The binder covers a largely helical patch on a hydrogenase maturation protease from Eubacteriales, where leucines and a phenylalanine lie among a few polar side chains and an aspartate. It is a 65-residue minibinder that meets this surface with its second and third helices.

The target sequence is: MKKSIVVGLGNPILTDDGVGNKVAEVLRNKVGPEVEVVEASLAGFNLLDLLTGYDTAILVDAIQTKEGKVGDIYKLDKDDLAFSQRLASVHDINLYTAWQLGDQLGVKLPEKLIIFAVEVDDVLTFSEKLTTKVAEVVPEVCELVLKELTSG

The starting design, which serves as the first lead, is: MSYEEQYRIMMALVAEYREKLKAAKTPREKLRVVIRFLNALIDNGVSLEIYMMGADEISKVIDEQ

Predicted starting complex, target first:
């Protein structure tokens, strides 16, 4: 039986940095027992241990880019992490590096990794509420995640 | 920090984590050790170049074991 994990990444008290947390909250009531839904405030290497033993991992995270519009949704896979200048932060390079070392060690890591990154505006204000524009795309992100969970 | 200092720190961490990898019993435990090694590089503020060199060095250590 295939097992899937959905990880809402971010900090739920930093406004739009909580978009992953909000998506996870919504999805928890919509998925079956084969899907684990978790929230994590840490990213990068510690995330990889969490993903161990799953066939599919879907991450939901906030992103700020120079050219993106708030509310834009990007769909990335493992290969995109290696080549994306928009996401080539130390954070994303660190995950790719750790994944390669995990494979070398023979750890069971997901064969399918999808990252839904949501373009956000405010990640510095203390608030549990998303900005209006980011909140408006949460249902769309949830539908995209559900589609990935059933497509493969 | 200078490049030389960063390199020295990276190699010292490789030596330390070589022993920790040897002590770890399962692939998952070894992954956790590798994760702590990579975090230690970041916590020391090394450049991306030195970080990638460190990743390569720990990869060689994995192959030795």
């Amino acid at each position: 039986m295939k097992k899937s994990i959905v990880v809402g990444l971010g900090n739920p008290i930093l406004t739009d940095d909580g978009v992953g947390n909000k998506v996870a909250e919504v999805l928890r009531n919509k998925v079956g027992p084969e899907v684990e839904v978790v929230e994590a405030s840490l990213a990068g290497f510690n995330l990889l241990d969490l993903l161990t033993g799953y066939d599919t991992a879907i991450l939901v995270d906030a992103i700020q880019t120079k050219e993106g519009k708030v509310g834009d949704i990007y769909k990335l896979d493992k290969d995109d992490l290696a080549f994306s200048q928009r996401l080539a932060s130390v954070h994303d390079i660190n995950l790719y590096t750790a994944w390669q070392l995990g494979d070398q060690l023979g750890v069971k890591l997901p064969e399918k990794l999808i990252i839904f990154a949501v373009e956000v505006d405010d990640v510095l204000t203390f608030s549990e509420k998303l900005t209006t524009k980011v909140a408006e795309v949460v249902p769309e992100v949830c539908e995209l995640v559900l589609k990935e969970l059933t497509s493969g | 920090m200078s490049y030389e200092e960063q390199y020295r720190i990276m190699m010292a961490l490789v030596a330390e984590y070589r022993e920790k990898l040897k002590a770890a019993k399962t692939p998952r435990e070894k992954l956790r050790v590798v994760i702590r090694f990579l975090n230690a590089l970041i916590d020391n503020g090394v450049s991306l170049e030195i970080y990638m060199m460190g990743a390569d060095e720990i990869s060689k250590v994995i192959d030795e074991q």

All structures and outcomes here come from computation, and none has been measured in the laboratory.

What does isoleucine in place of Leu31 do in the binder's second helix? The design ranks far lower. Leucine rests against the target's Leu48, Leu105 and Val107, whereas the variant cannot be placed reliably. The two residues are equally large, so branching nearer the backbone may be the trouble.

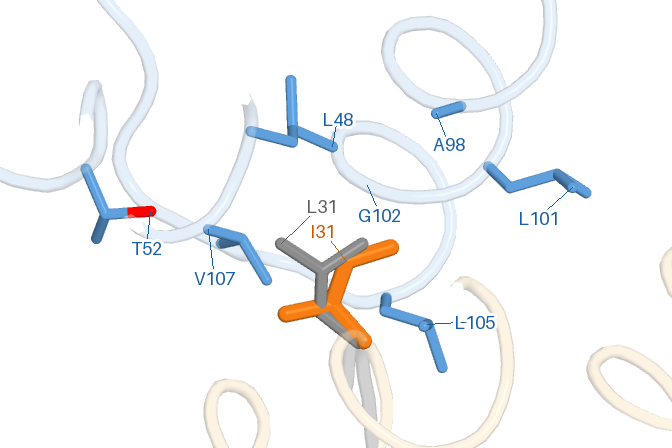
Isoleucine (orange) in place of Leu31 (gray), with target residues in blue, including Leu48, Leu105 and Val107. Each close-up shows one of several predicted models, with close polar atoms joined by dashes; the text follows the consensus of the predictions, so the two can differ.

How does aspartate in place of Asn39 fare, further along that helix? It ranks about the same and is not kept. Contact with the target's Phe45 gives way to a hydrogen bond with its Asn94, perhaps an even trade.

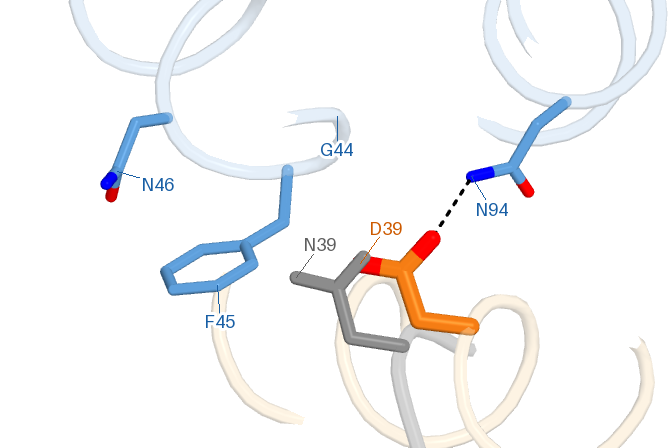
Aspartate in place of Asn39, with the target's Phe45 and Asn94.

What about valine in place of Leu38, next door? This is predicted to weaken binding. Leucine touches the target's Phe45 and Ala98; valine keeps Phe45 but meets Asn94 instead of Ala98, and the binder's Leu31 loses the target's Leu105. The shorter side chain probably fills this nonpolar space less well.

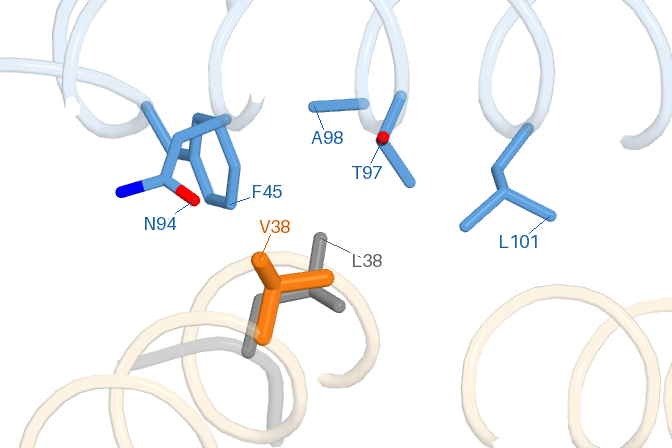
Valine in place of Leu38, with the target's Phe45, Asn94 and Ala98.

What follows from alanine in place of Arg28 together with glutamate in place of Lys30? The pair ranks worse. Arginine forms a salt bridge with the target's Asp49, hydrogen-bonds to its backbone and leans on Thr52, while alanine only grazes Val107. Glutamate keeps lysine's contact with the target's Leu105. Losing arginine is the likelier cause, though neither change is tested alone.

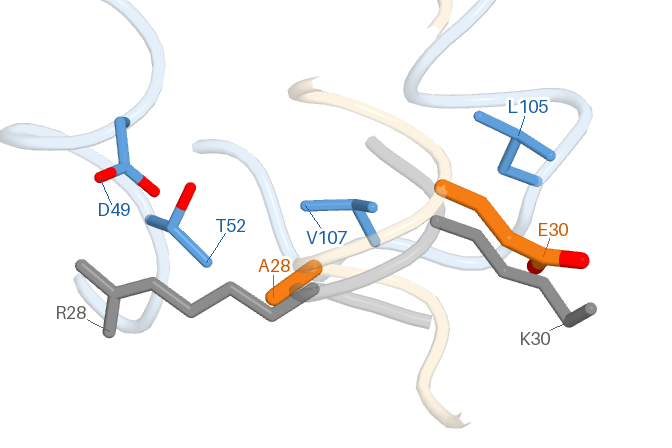
Alanine in place of Arg28 and glutamate in place of Lys30, with the target's Asp49, Thr52 and Leu105.

How does a round spanning both helices turn out, with valine in place of Ile35 and tyrosine in place of Ile62? By the model, the design is far less likely to bind. In the current lead, Ile35 covers the target's Phe45, and Ile62 its Gln104 and Leu105. The variant has no dependable bound arrangement, and the two effects cannot be separated.

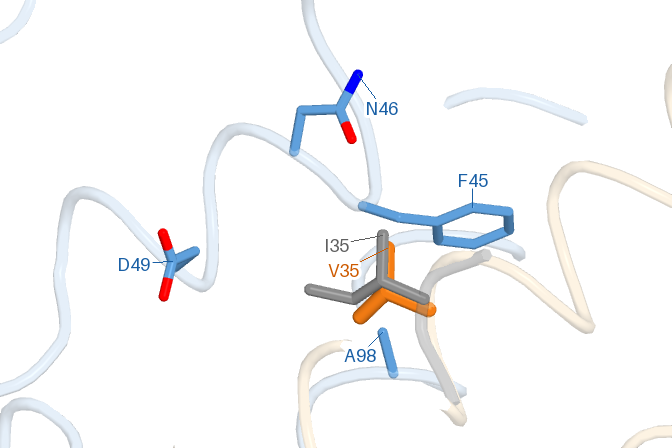
Valine in place of Ile35, overlaid on the earlier design's pose, with the target's Phe45 and Asn46.

What happens in the third helix with serine in place of Ala55 and asparagine in place of Ser59? The design ranks far worse. Ala55 lightly brushes the target's Thr97 and Leu101, and Ser59 hydrogen-bonds to its Gln104. Added polarity or altered bonding geometry could be responsible, but the variant's placement is too uncertain to tell.

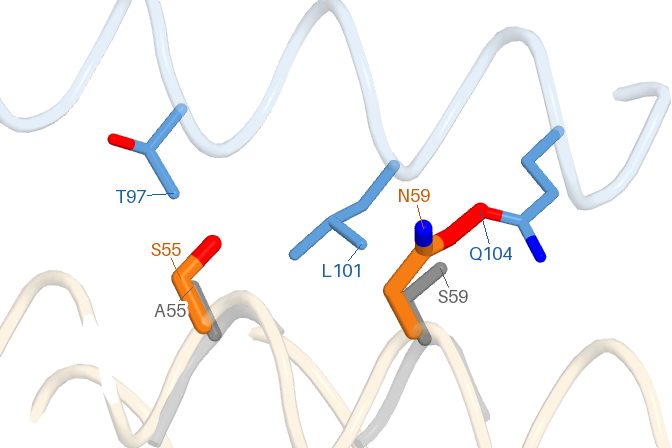
Serine in place of Ala55 and asparagine in place of Ser59, with the target's Thr97, Leu101 and Gln104.

What does alanine in place of Ile62 do alone? Predicted binding is much weaker, and no trustworthy complex emerges. A methyl group presumably cannot cover the target's Gln104 and Leu105 as isoleucine does.

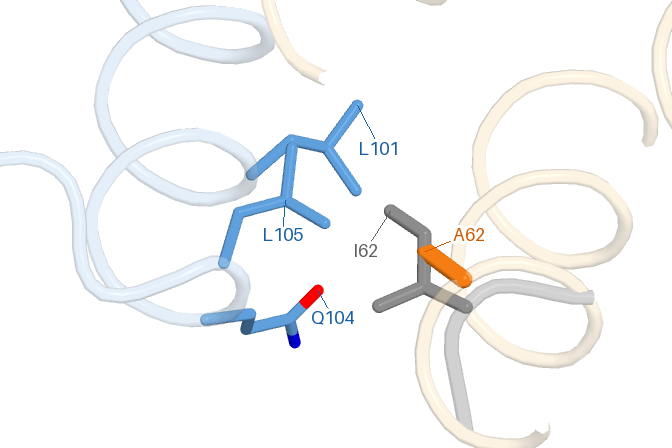
Alanine in place of Ile62, with the target's Gln104 and Leu105.

How does the second helix take glutamine in place of Ile42? The ranking hardly moves, and the current lead stays. Isoleucine skims the target's Phe45, Val90 and Asn94. Glutamine gains a hydrogen bond to Asn94, possibly offset by the binder's Leu31 losing touch with the target's Leu105.

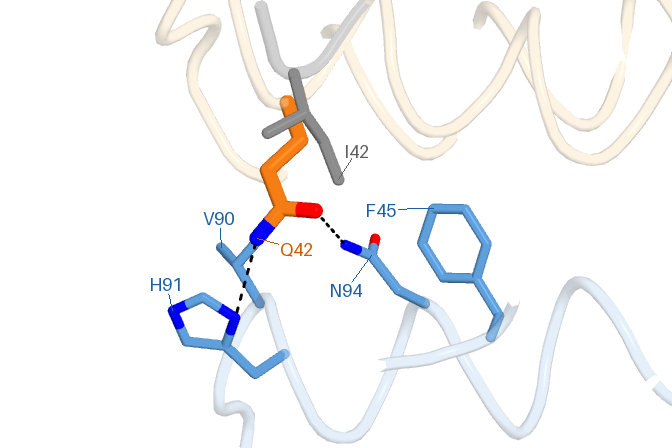
Glutamine in place of Ile42, with the target's Phe45, Val90 and Asn94.

What comes of methionine in place of Ile62? It ranks far lower. Where isoleucine sits against the target's Gln104 and Leu105, methionine yields no convincing fit. Both are nonpolar, which suggests that isoleucine's compact, branched shape matters too.

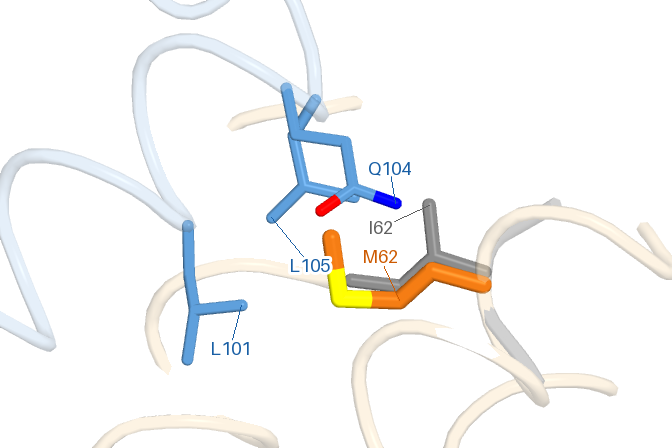
Methionine in place of Ile62, with the target's Gln104 and Leu105.

And tyrosine in place of Pro27, early in the second helix? The design is predicted to bind far worse. Proline nestles against the target's Val107, whereas tyrosine makes only glancing contact with Leu105, Gly106 and Val107. The large ring may be hard to seat beside this loop.

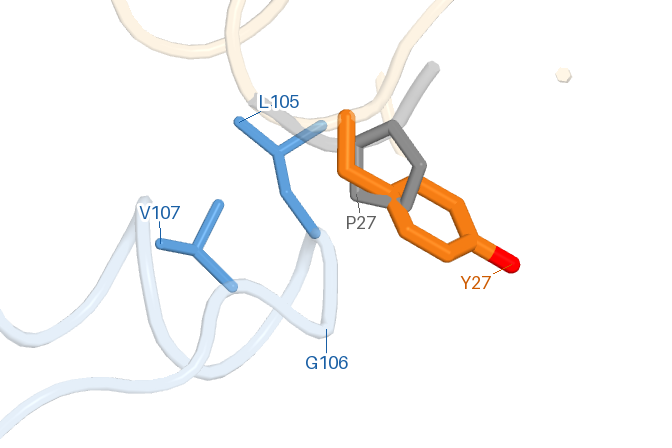
Tyrosine in place of Pro27, with the target's Leu105, Gly106 and Val107.

What do serine in place of the binder's Leu48 and valine in place of Ala55 do in the third helix? The design ranks higher and becomes the current lead, carrying both changes forward. Serine gives up leucine's faint touch on the target's Ile93 and finds no lasting partner. Valine presses on the target's Thr97, which alanine scarcely reaches. Better filling there is plausible, but neither change can be credited alone.

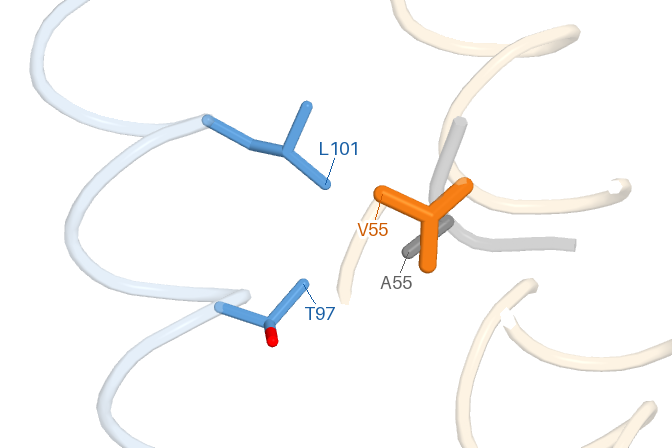
Valine in place of Ala55, with the target's Thr97 and Leu101.

How does this lead respond to histidine in place of Leu31 and glutamine in place of Ser59? It ranks worse. Histidine retains the target's Leu105 and Val107, adds Leu48 and Gly102, and hydrogen-bonds to the backbone at Ala98 and Gly102. Glutamine reaches the target's Leu101 but keeps only the backbone hydrogen bond to Gln104. Burying a polar ring, or losing serine's bond, may outweigh the new contacts.

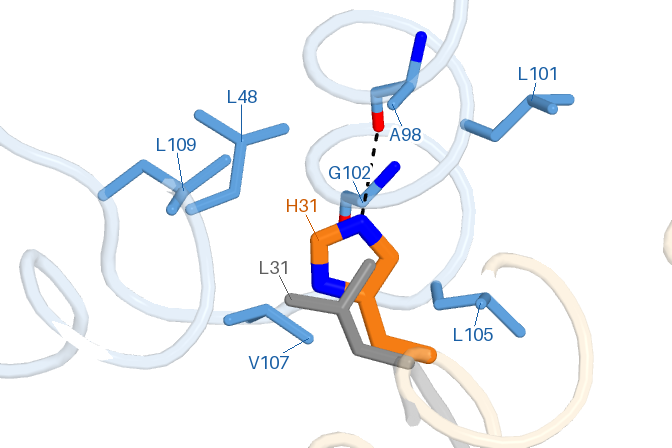
Histidine in place of Leu31, with the target's Ala98, Gly102 and Leu105.

What of glutamine in place of Arg28 with valine in place of Ile62? Together they are predicted to weaken binding greatly. Glutamine still touches the target's Thr52 and hydrogen-bonds to Asp49, but cannot form a salt bridge. Valine holds the target's Gln104 and Leu105 but misses Leu101, which isoleucine reaches in the current lead. Either loss could matter.

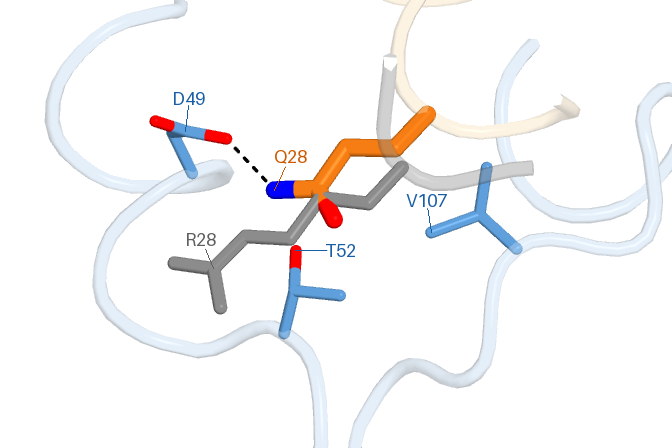
Glutamine in place of Arg28, with the target's Asp49 and Thr52.

Where does lysine in place of Pro27 leave the design? It ranks about level, so proline stays. Contact shifts from the target's Val107 to Gly106. Losing close contact with Val107 therefore seems insufficient to explain the tyrosine result; a flexible chain may simply be easier to accommodate.

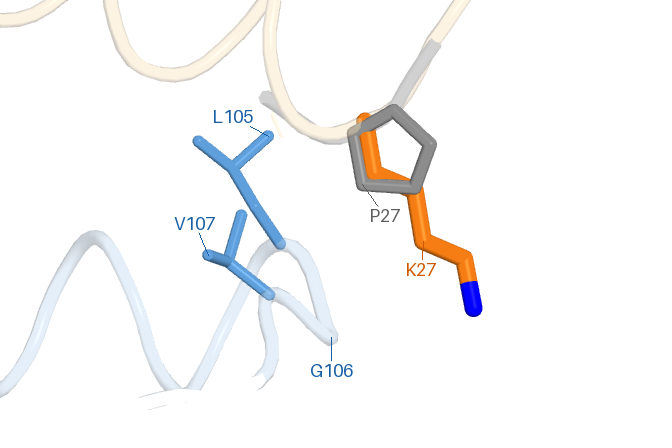
Lysine in place of Pro27, with the target's Gly106 and Val107.

What does phenylalanine in place of Tyr51 bring to the third helix? The design is predicted to bind better and becomes the current lead. The ring still lies against the target's Asn94, although the hydrogen bond disappears with the hydroxyl. That bond may not have repaid the cost of taking the hydroxyl out of water.

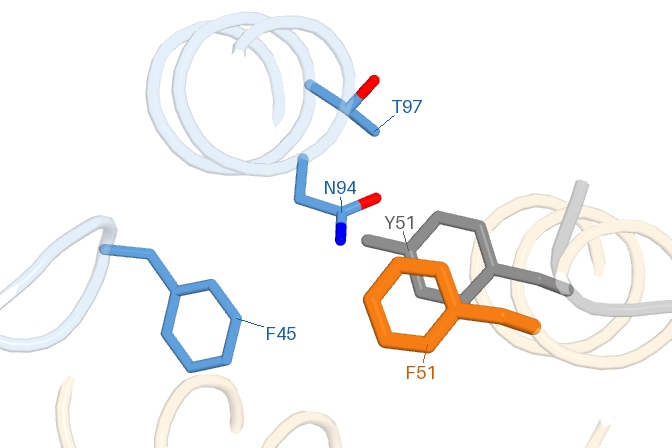
Phenylalanine in place of Tyr51, with the target's Phe45, Asn94 and Thr97.

How do methionine in place of Phe51 and tyrosine in place of Ser59 fare? They rank far lower. Methionine leaves the target's Asn94 for His91 and Ile93, while tyrosine lies on Leu101 and Gln104, keeping only the backbone hydrogen bond. The binder's Val55 also moves from the target's Thr97 to Ile93, suggesting that the pair displaces the helix.

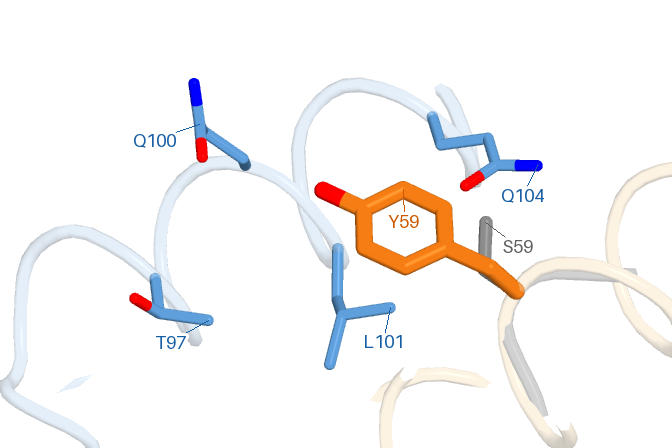
Tyrosine in place of Ser59, with the target's Leu101 and Gln104.

The best design overall carries serine in place of Leu48, phenylalanine in place of Tyr51 and valine in place of Ala55. It ranks far higher than the start, and its interface is predicted with confidence.

Its sequence is: MSYEEQYRIMMALVAEYREKLKAAKTPREKLRVVIRFLNALIDNGVSSEIFMMGVDEISKVIDEQ

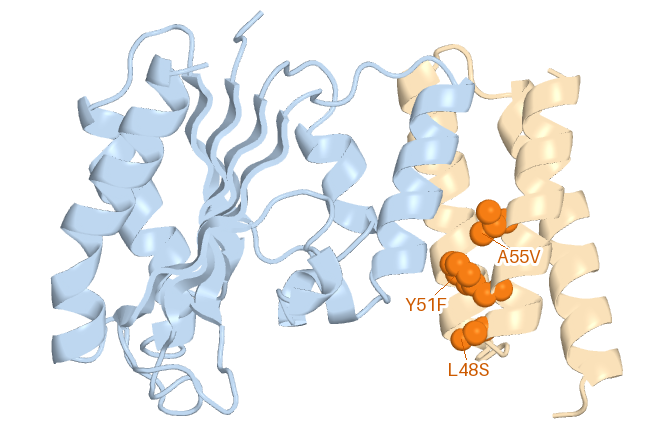
The whole final complex, with the target pale blue, the binder pale orange and the changed side chains as orange spheres.

For this target, the predictions favor closely fitted nonpolar side chains flanked by polar anchors. On the binder's second helix, that means Leu31 against the target's Leu48, Leu105 and Val107, and Ile35 and Leu38 over its Phe45, with positively charged Arg28 and Arg32 facing its Asp49. On the third helix, they favor phenylalanine at 51 beside the target's Asn94, valine at 55 over its Thr97 and Leu101 (tested only alongside serine at 48), a small serine at 59 bonding to its Gln104, and isoleucine in particular at 62.

The predictions argue against reshaping Leu31 or Ile62, shortening Leu38 and putting tyrosine at 27. Replacing Arg28 or Ser59 also looks risky, though that evidence comes only from paired changes. New hydrogen bonds to the target's Asn94 bring no predicted gain, so fit appears a better guide here than added polar contacts.